# Side-chain replacements in a minibinder against a MerR family regulator

The surface that the binder covers is mostly helical, with a short loop at one edge and exposed hydrophobic side chains among polar and charged ones. It belongs to a MerR family transcriptional regulator from Bdellovibrionales, possibly a single domain of that protein.

Target sequence: MSMGKVKETMSIGTLSKQTGIGIETIRFYERLGLVVPIGRKSSGYRIFDDGSLKALGFIKHAKELGFSLNEIQELLSLKADKKSKCQNVQVKAATQLESVNEKIKNLERIKTTLTTLIQQCKQRKTNSECPILDALEYEEKL

Starting binder, an 81-residue minibinder: GLSPEEKKEIIAKMKRLEPIFRDLMEGAEKRIKELQRELRKSSSKKERIELIKEIIQTKEEGKDAIEFYIERKKKARKALQ

Backbone model:
């Protein structure tokens, strides 16, 4: 019996159940290098760990935020690329940071627009017209 | 700009990617068909909701893979010009 230093391992099926990601998709990600098993059992089955669970969670959350799989692959490659010089990693990270900043800017614009429209609706208690619907009919020029 | 060896490596990567992508799409198709069969058999409201959720999830994962593959093909074609 290990002295409490054994890290929990899990099968691809357990990983799928805990993340909600399909088994075929996890195999696809693994074959792309987005998630890496820590080893194999003597039976040949792949073994994953908590790091695998975190990597899949990151992928899932990044997709929800609008990152493409290609962008996610670039982000994850920064952690695994021990052969790149520090400057190459910095350039890749700066590019991804710029993409993140653009997404943040767009979300802030949406937040500001919604905040303003909600405030306008509150101020127009006697008018049945809805400024939110009016604003949704305009293009980004607003 | 790319060396002949860099171009060969790009071609080799795309050749390796194609069967990986095909295997995913075939697996997703089979899984969806299995789920649709189970949905037709199910009378439980809770079970039907979970089956529908899994079908949607499988389709979304396939759509992501399609977009990934198309983007990689475009990038490879541009680099090989």
């Amino acid at each position: 019996m290990s002295m409490g230093k054994v890290k929990e391992t899990m099968s691809i099926g357990t990983l799928s159940k805990q993340t909600g990601i399909g088994i075929e998709t996890i195999r696809f990600y693994e074959r792309l290098g987005l998630v890496v098993p820590i080893g194999r059992k003597s039976s040949g089955y792949r073994i994953f760990d908590d790091g695998s669970l975190k990597a899949l969670g990151f992928i899932k959350h990044a997709k929800e935020l609008g990152f493409s799989l290609n962008e996610i692959q670039e982000l994850l490659s920064l952690k695994a690329d021990k052969k790149s010089k520090c400057q190459n990693v910095q350039v890749k990270a700066a590019t991804q940071l710029e993409s993140v900043n653009e997404k943040i800017k767009n979300l802030e614009r949406i937040k500001t627009t919604l905040t303003t429209l909600i405030q306008q609706c509150k101020q127009r208690k006697t008018n049945s017209e809805c400024p939110i619907l009016d604003a949704l009919e305009y293009e980004e020029k607003l | 700009g790319l060396s002949p060896e860099e171009k060969k490596e790009i071609i080799a990567k795309m050749k390796r990617l194609e069967p990986i992508f095909r295997d995913l799409m075939e697996g997703a198709e089979k899984r969806i068909k299995e789920l649709q069969r189970e949905l037709r058999k199910s009378s439980s409201k809770k079970e039907r909701i979970e089956l529908i959720k899994e079908i949607i999830q499988t389709k979304e994962e396939g759509k992501d893979a399609i977009e990934f593959y198309i983007e990689r093909k475009k990038k490879a074609r541009k680099a090989l010009q």

All structures and binding changes here are computed, not measured in the laboratory. Each mutant is built on the best design so far and compared with it. Replaced residues belong to the binder, and the residues they contact belong to the target.

## 1. F21W and E61D

F21, on the binder's first helix, grazes target F28. E61, on the second, lies against I21 and T25 and hydrogen-bonds to T25 and the G22 backbone. With these replacements, the binder may well bind far less avidly. No reliable complex emerges. Aspartate may be too short for the loop, although the bulkier tryptophan could also contribute.

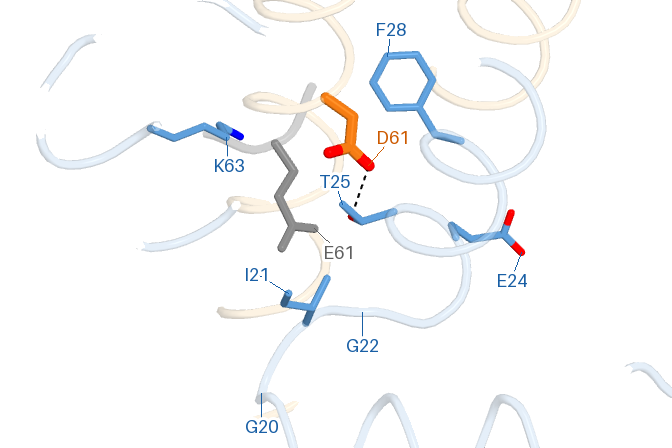
E61D near target G22 and T25, with the old side chain gray, the new one orange and target residues blue. Here and below, any dashes link polar atoms that lie close in one sampled model; the text counts only contacts that most of the models share.

## 2. E61K, E71T and R72Y

E61 contacts the target's loop, while E71 and R72 rest on N70, hydrogen-bonding to N70 and Q73 respectively. The combination is predicted to reduce affinity greatly, and its placement is uncertain. Lysine cannot accept hydrogen bonds as glutamate does, which is one possible cause.

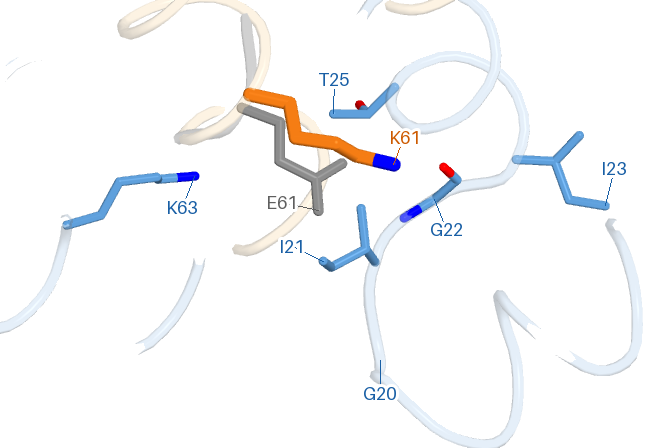
E61K, laid onto the earlier design's pose, near target G22 and T25.

## 3. D23L, Q57E and F68V

D23 forms a salt bridge with target R31, Q57 brushes G20, and F68 packs among F28, L32, L69, N70 and Q73. The replacements make the modelled binding much worse, with no dependable pose. Removing both a charge pair and a large ring plausibly costs too much.

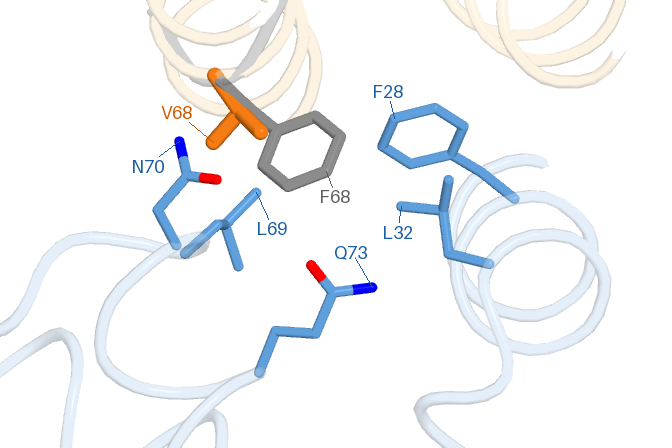
F68V, laid onto the earlier design's pose, near target F28, L32 and L69.

## 4. L24D and R72E

L24 lies against target E24 and F28, and R72 meets N70 and Q73. The computed verdict is a severely impaired binder, which finds no convincing position. Both replacements add negative charge, and aspartate probably suits neither the target's aromatic ring nor its neighbouring glutamate.

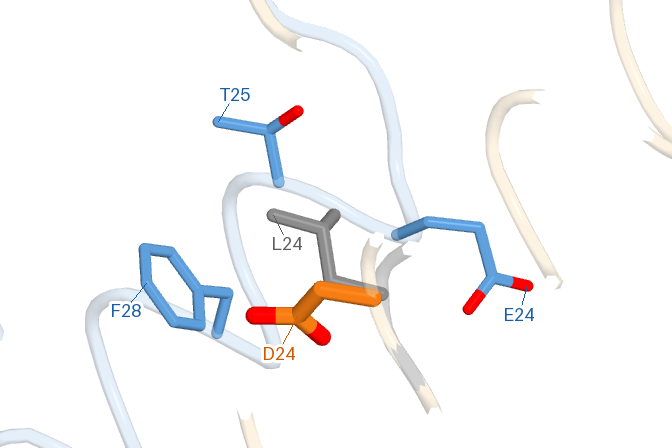
L24D, laid onto the earlier design's pose, near target E24, T25 and F28.

## 5. L17M, E71Q and R72Y

L17 only just reaches target L32, whereas E71 and R72 sit against N70. The predicted hold is far looser. Without a trustworthy complex the cause remains open, although R72Y also appears in mutant 2.

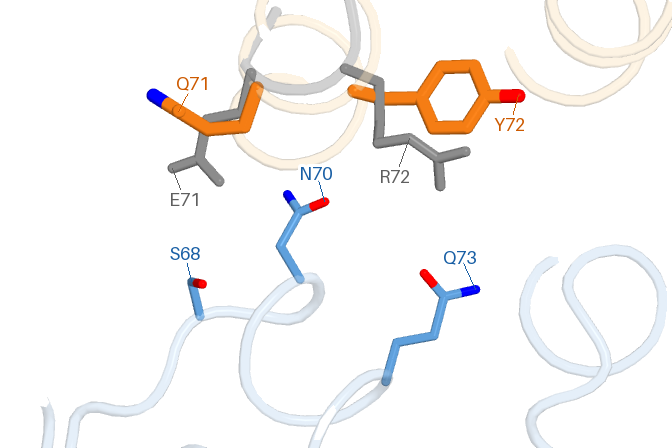
E71Q and R72Y near target N70 and Q73.

## 6. Q57Y, R72T and K75R

Q57 and K75 lightly touch target G20 and E74 respectively, and R72 hydrogen-bonds to Q73. This mutant may well bind much less avidly. Y57 gains packing on G20 and I21 and a bond to the G20 backbone. However, T72 bonds to N70 instead of Q73, and binder E71 loses its bond to N70. These modest shifts do not readily explain so large a decline.

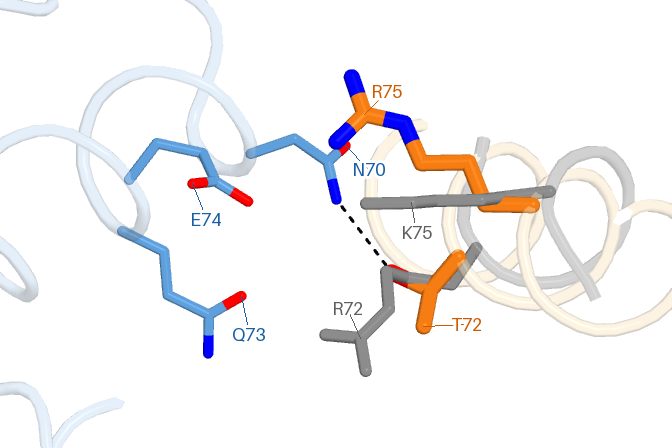
R72T and K75R near target N70, Q73 and E74.

## 7. F68Y and K75R

F68 occupies the patch formed by target F28, L32, L69, N70 and Q73, while K75 skims E74. The pair is predicted to enhance affinity, and both replacements are carried forward. Y68 keeps most of the packing, though not with F28, and hydrogen-bonds to Q73. R75 makes only glancing contacts, and binder E71 loses its bond to N70. A ring with a polar tip seems suited to this partly polar patch, although neither replacement is tested alone.

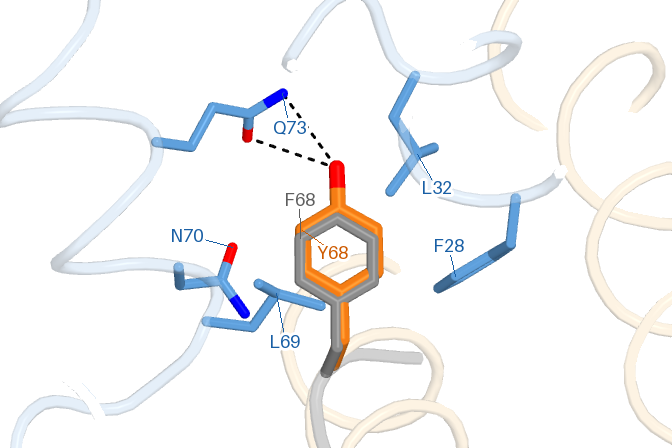
F68Y near target F28, L32, L69 and Q73.

## 8. L24F, D64E and A65I

L24 and A65 both touch target F28, with L24 also against E24, and D64 pairs with K63. These replacements improve the modelled binding, and all are carried forward. F24 and I65 extend their packing to T25, while E64 keeps the salt bridge and also lies against K63. Elsewhere, Y68 regains F28 and Q57 bonds to the G20 backbone, although E61 leaves I21. The larger side chains probably fill the interface more completely.

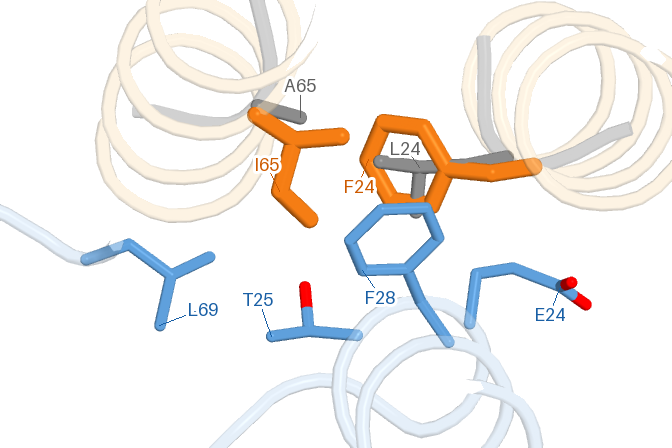
L24F and A65I near target E24, T25 and F28.

## 9. E61D and Y68L

E61 bonds to target G22 and T25. Y68 spans the hydrophobic patch, bonding to Q73 and, through a backbone contact, to N70. The prediction is a greatly impaired binder. D61 keeps T25 but loses G22, L68 gives up F28, L32 and Q73, and binder Q57 releases G20. Shorter side chains apparently cannot span these sites.

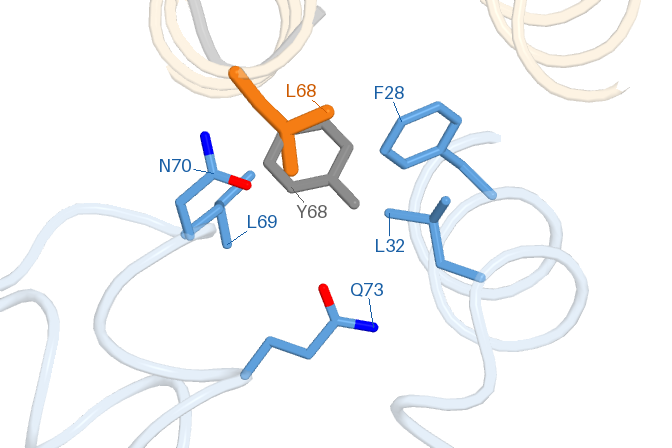
Y68L near target F28, L32, L69 and Q73.

## 10. E9Q and K74R

Neither E9, on the first helix, nor K74, on the second, contacts the target consistently. The computed hold is neither noticeably tighter nor looser, and the pair is not kept. The new residues also make no lasting contact, which probably explains the tolerance.

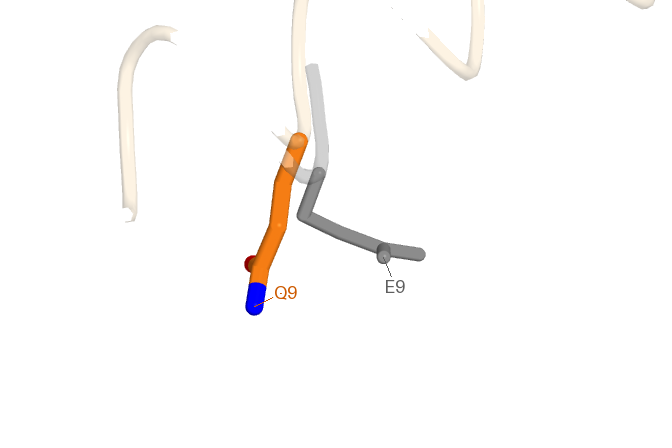
E9Q, with no target residue close enough to be drawn.

## 11. D23Q, F24S and I65L

D23 pairs with target R31, while F24 and I65 cover T25 and F28, with F24 also on E24. With these replacements, far less avid binding is expected. Q23 touches R31 without a salt bridge. S24 bonds to R31 but loses E24 and T25, and L65 also loses T25. The new hydrogen bond seems poor compensation for the lost charge pair and packing.

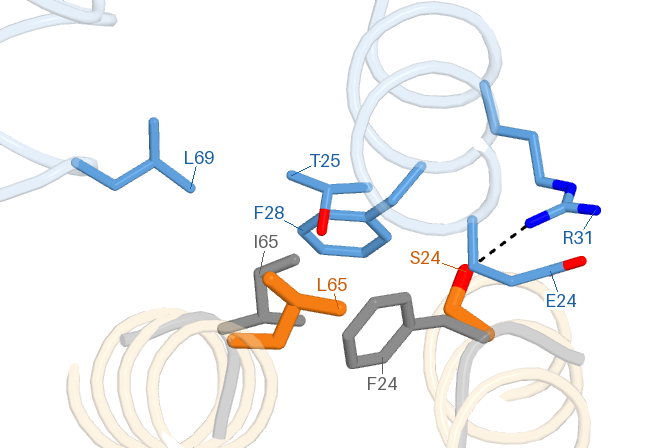
F24S and I65L near target T25, F28 and R31.

## 12. I20W, Y68S and R72N

I20 rests on target F28 and R31, Y68 fills the adjoining patch, and R72 now bonds to N70. The set is predicted to reduce affinity. W20 additionally reaches L32 and N72 keeps the bond to N70, but S68 retains only L69 and N70. Loss of the ring is the likely cost, perhaps partly offset by the tryptophan.

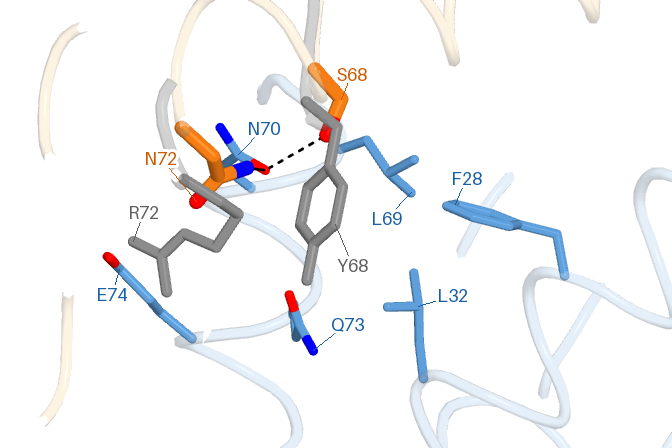
Y68S and R72N near target L69, N70 and Q73.

## 13. Q57S, E61T and Y68H

Q57 and E61 bond to the target backbone at G20 and G22 respectively, and Y68 packs between F28 and Q73. The replacements make predicted binding much worse, leaving no credible pose. Serine and threonine may fall short of the loop, and histidine is smaller and less hydrophobic than tyrosine.

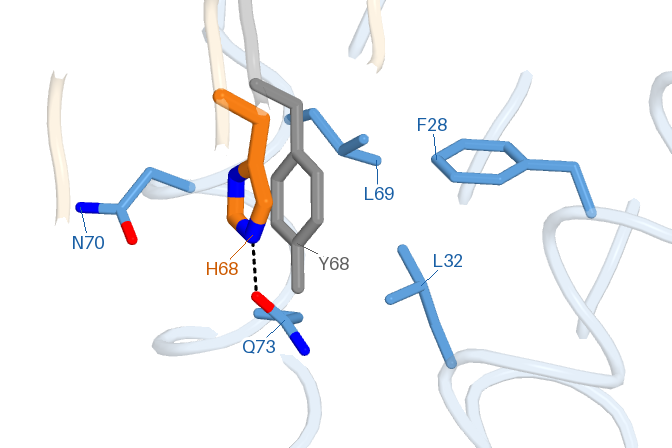
Y68H near target F28, L32, L69 and Q73.

## 14. F24Y and I65Y

F24 and I65 share target T25 and F28, and F24 also meets E24. The computed result is a strongly impaired binder. Y24 keeps the same partners, while Y65 adds packing on Y29 and L69 and bonds to Y29 and K63. Yet binder E61 loses its bond to G22, and Y68 its backbone bond to N70. The extra bulk may push the binder out of register.

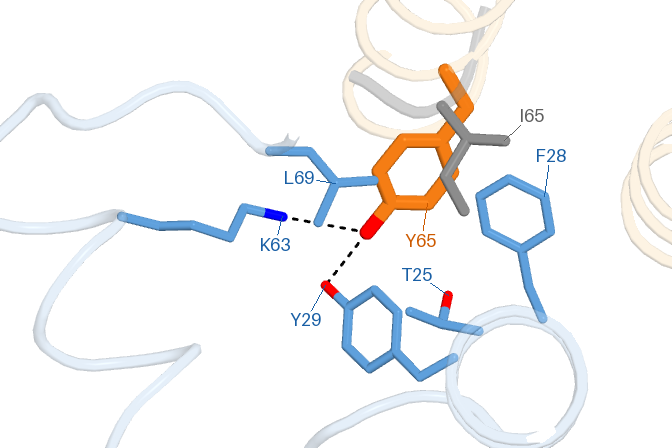
I65Y near target T25, F28, Y29 and K63.

## 15. I20S, E61Q and R75V

I20 lies on target F28 and R31, E61 bonds to G22 and T25, and R75 now forms a salt bridge with E74. The modelled hold becomes looser. Q61 preserves those bonds and adds G20 and I21 as partners, and S20 keeps its neighbours. V75 loses contact, and Y68 loses its backbone bond to N70. The missing salt bridge and serine's smaller surface may be responsible.

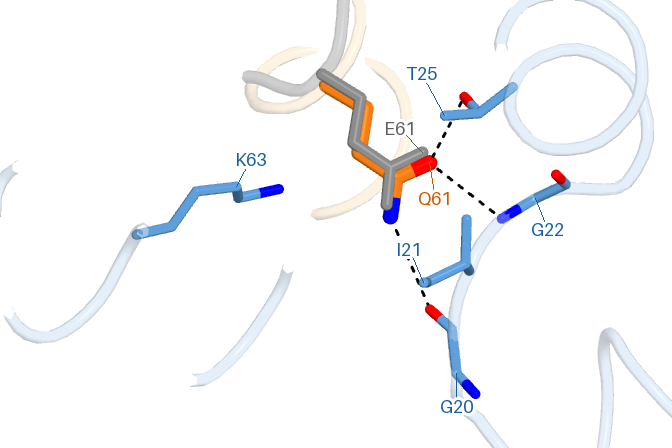
E61Q near target G20, G22 and T25.

## 16. A28Y and E67L

Binder A28 just brushes target E24, as E67 does N70. This mutant may well bind much as before, and it is not kept. Y28 remains a marginal contact and L67 has no steady partner, suggesting that both positions are peripheral.

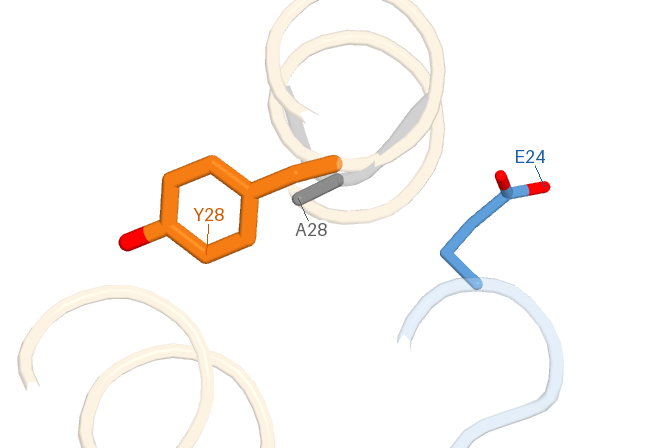
A28Y beside target E24.

## The final design and what the target favors

The best design overall is mutant 8, which carries L24F, D64E, A65I, F68Y and K75R. It is predicted to bind far better than the starting design, with a confidently modelled interface.

Final binder: GLSPEEKKEIIAKMKRLEPIFRDFMEGAEKRIKELQRELRKSSSKKERIELIKEIIQTKEEGKEIIEYYIERKKRARKALQ

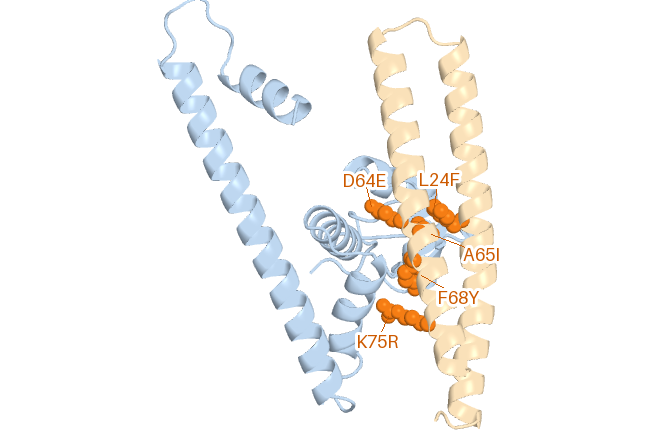
The final complex, with the target pale blue, the binder pale orange and the side chains that differ from the start as orange spheres.

The predictions favor hydrophobic cover around target F28, supplied by binder I20, F24, I65 and Y68. Position 68 appears to need a large ring, preferably a tyrosine that reaches Q73. Around target T25, they favor phenylalanine at 24 and isoleucine at 65.

At the loop, they favor long polar side chains: Q57 for the G20 backbone, and E61 for G22 and T25. At the rim, binder D23, E64 and R75 complement target R31, K63 and E74 respectively, while E71 and R72 meet N70.

The predictions disfavor shortening or reversing the charge at 61, shrinking 68, placing small polar residues at 24, and putting tyrosines at both 24 and 65. Every mutant replacing R72 also fares worse. Because replacements always come in groups, these individual preferences remain inferences.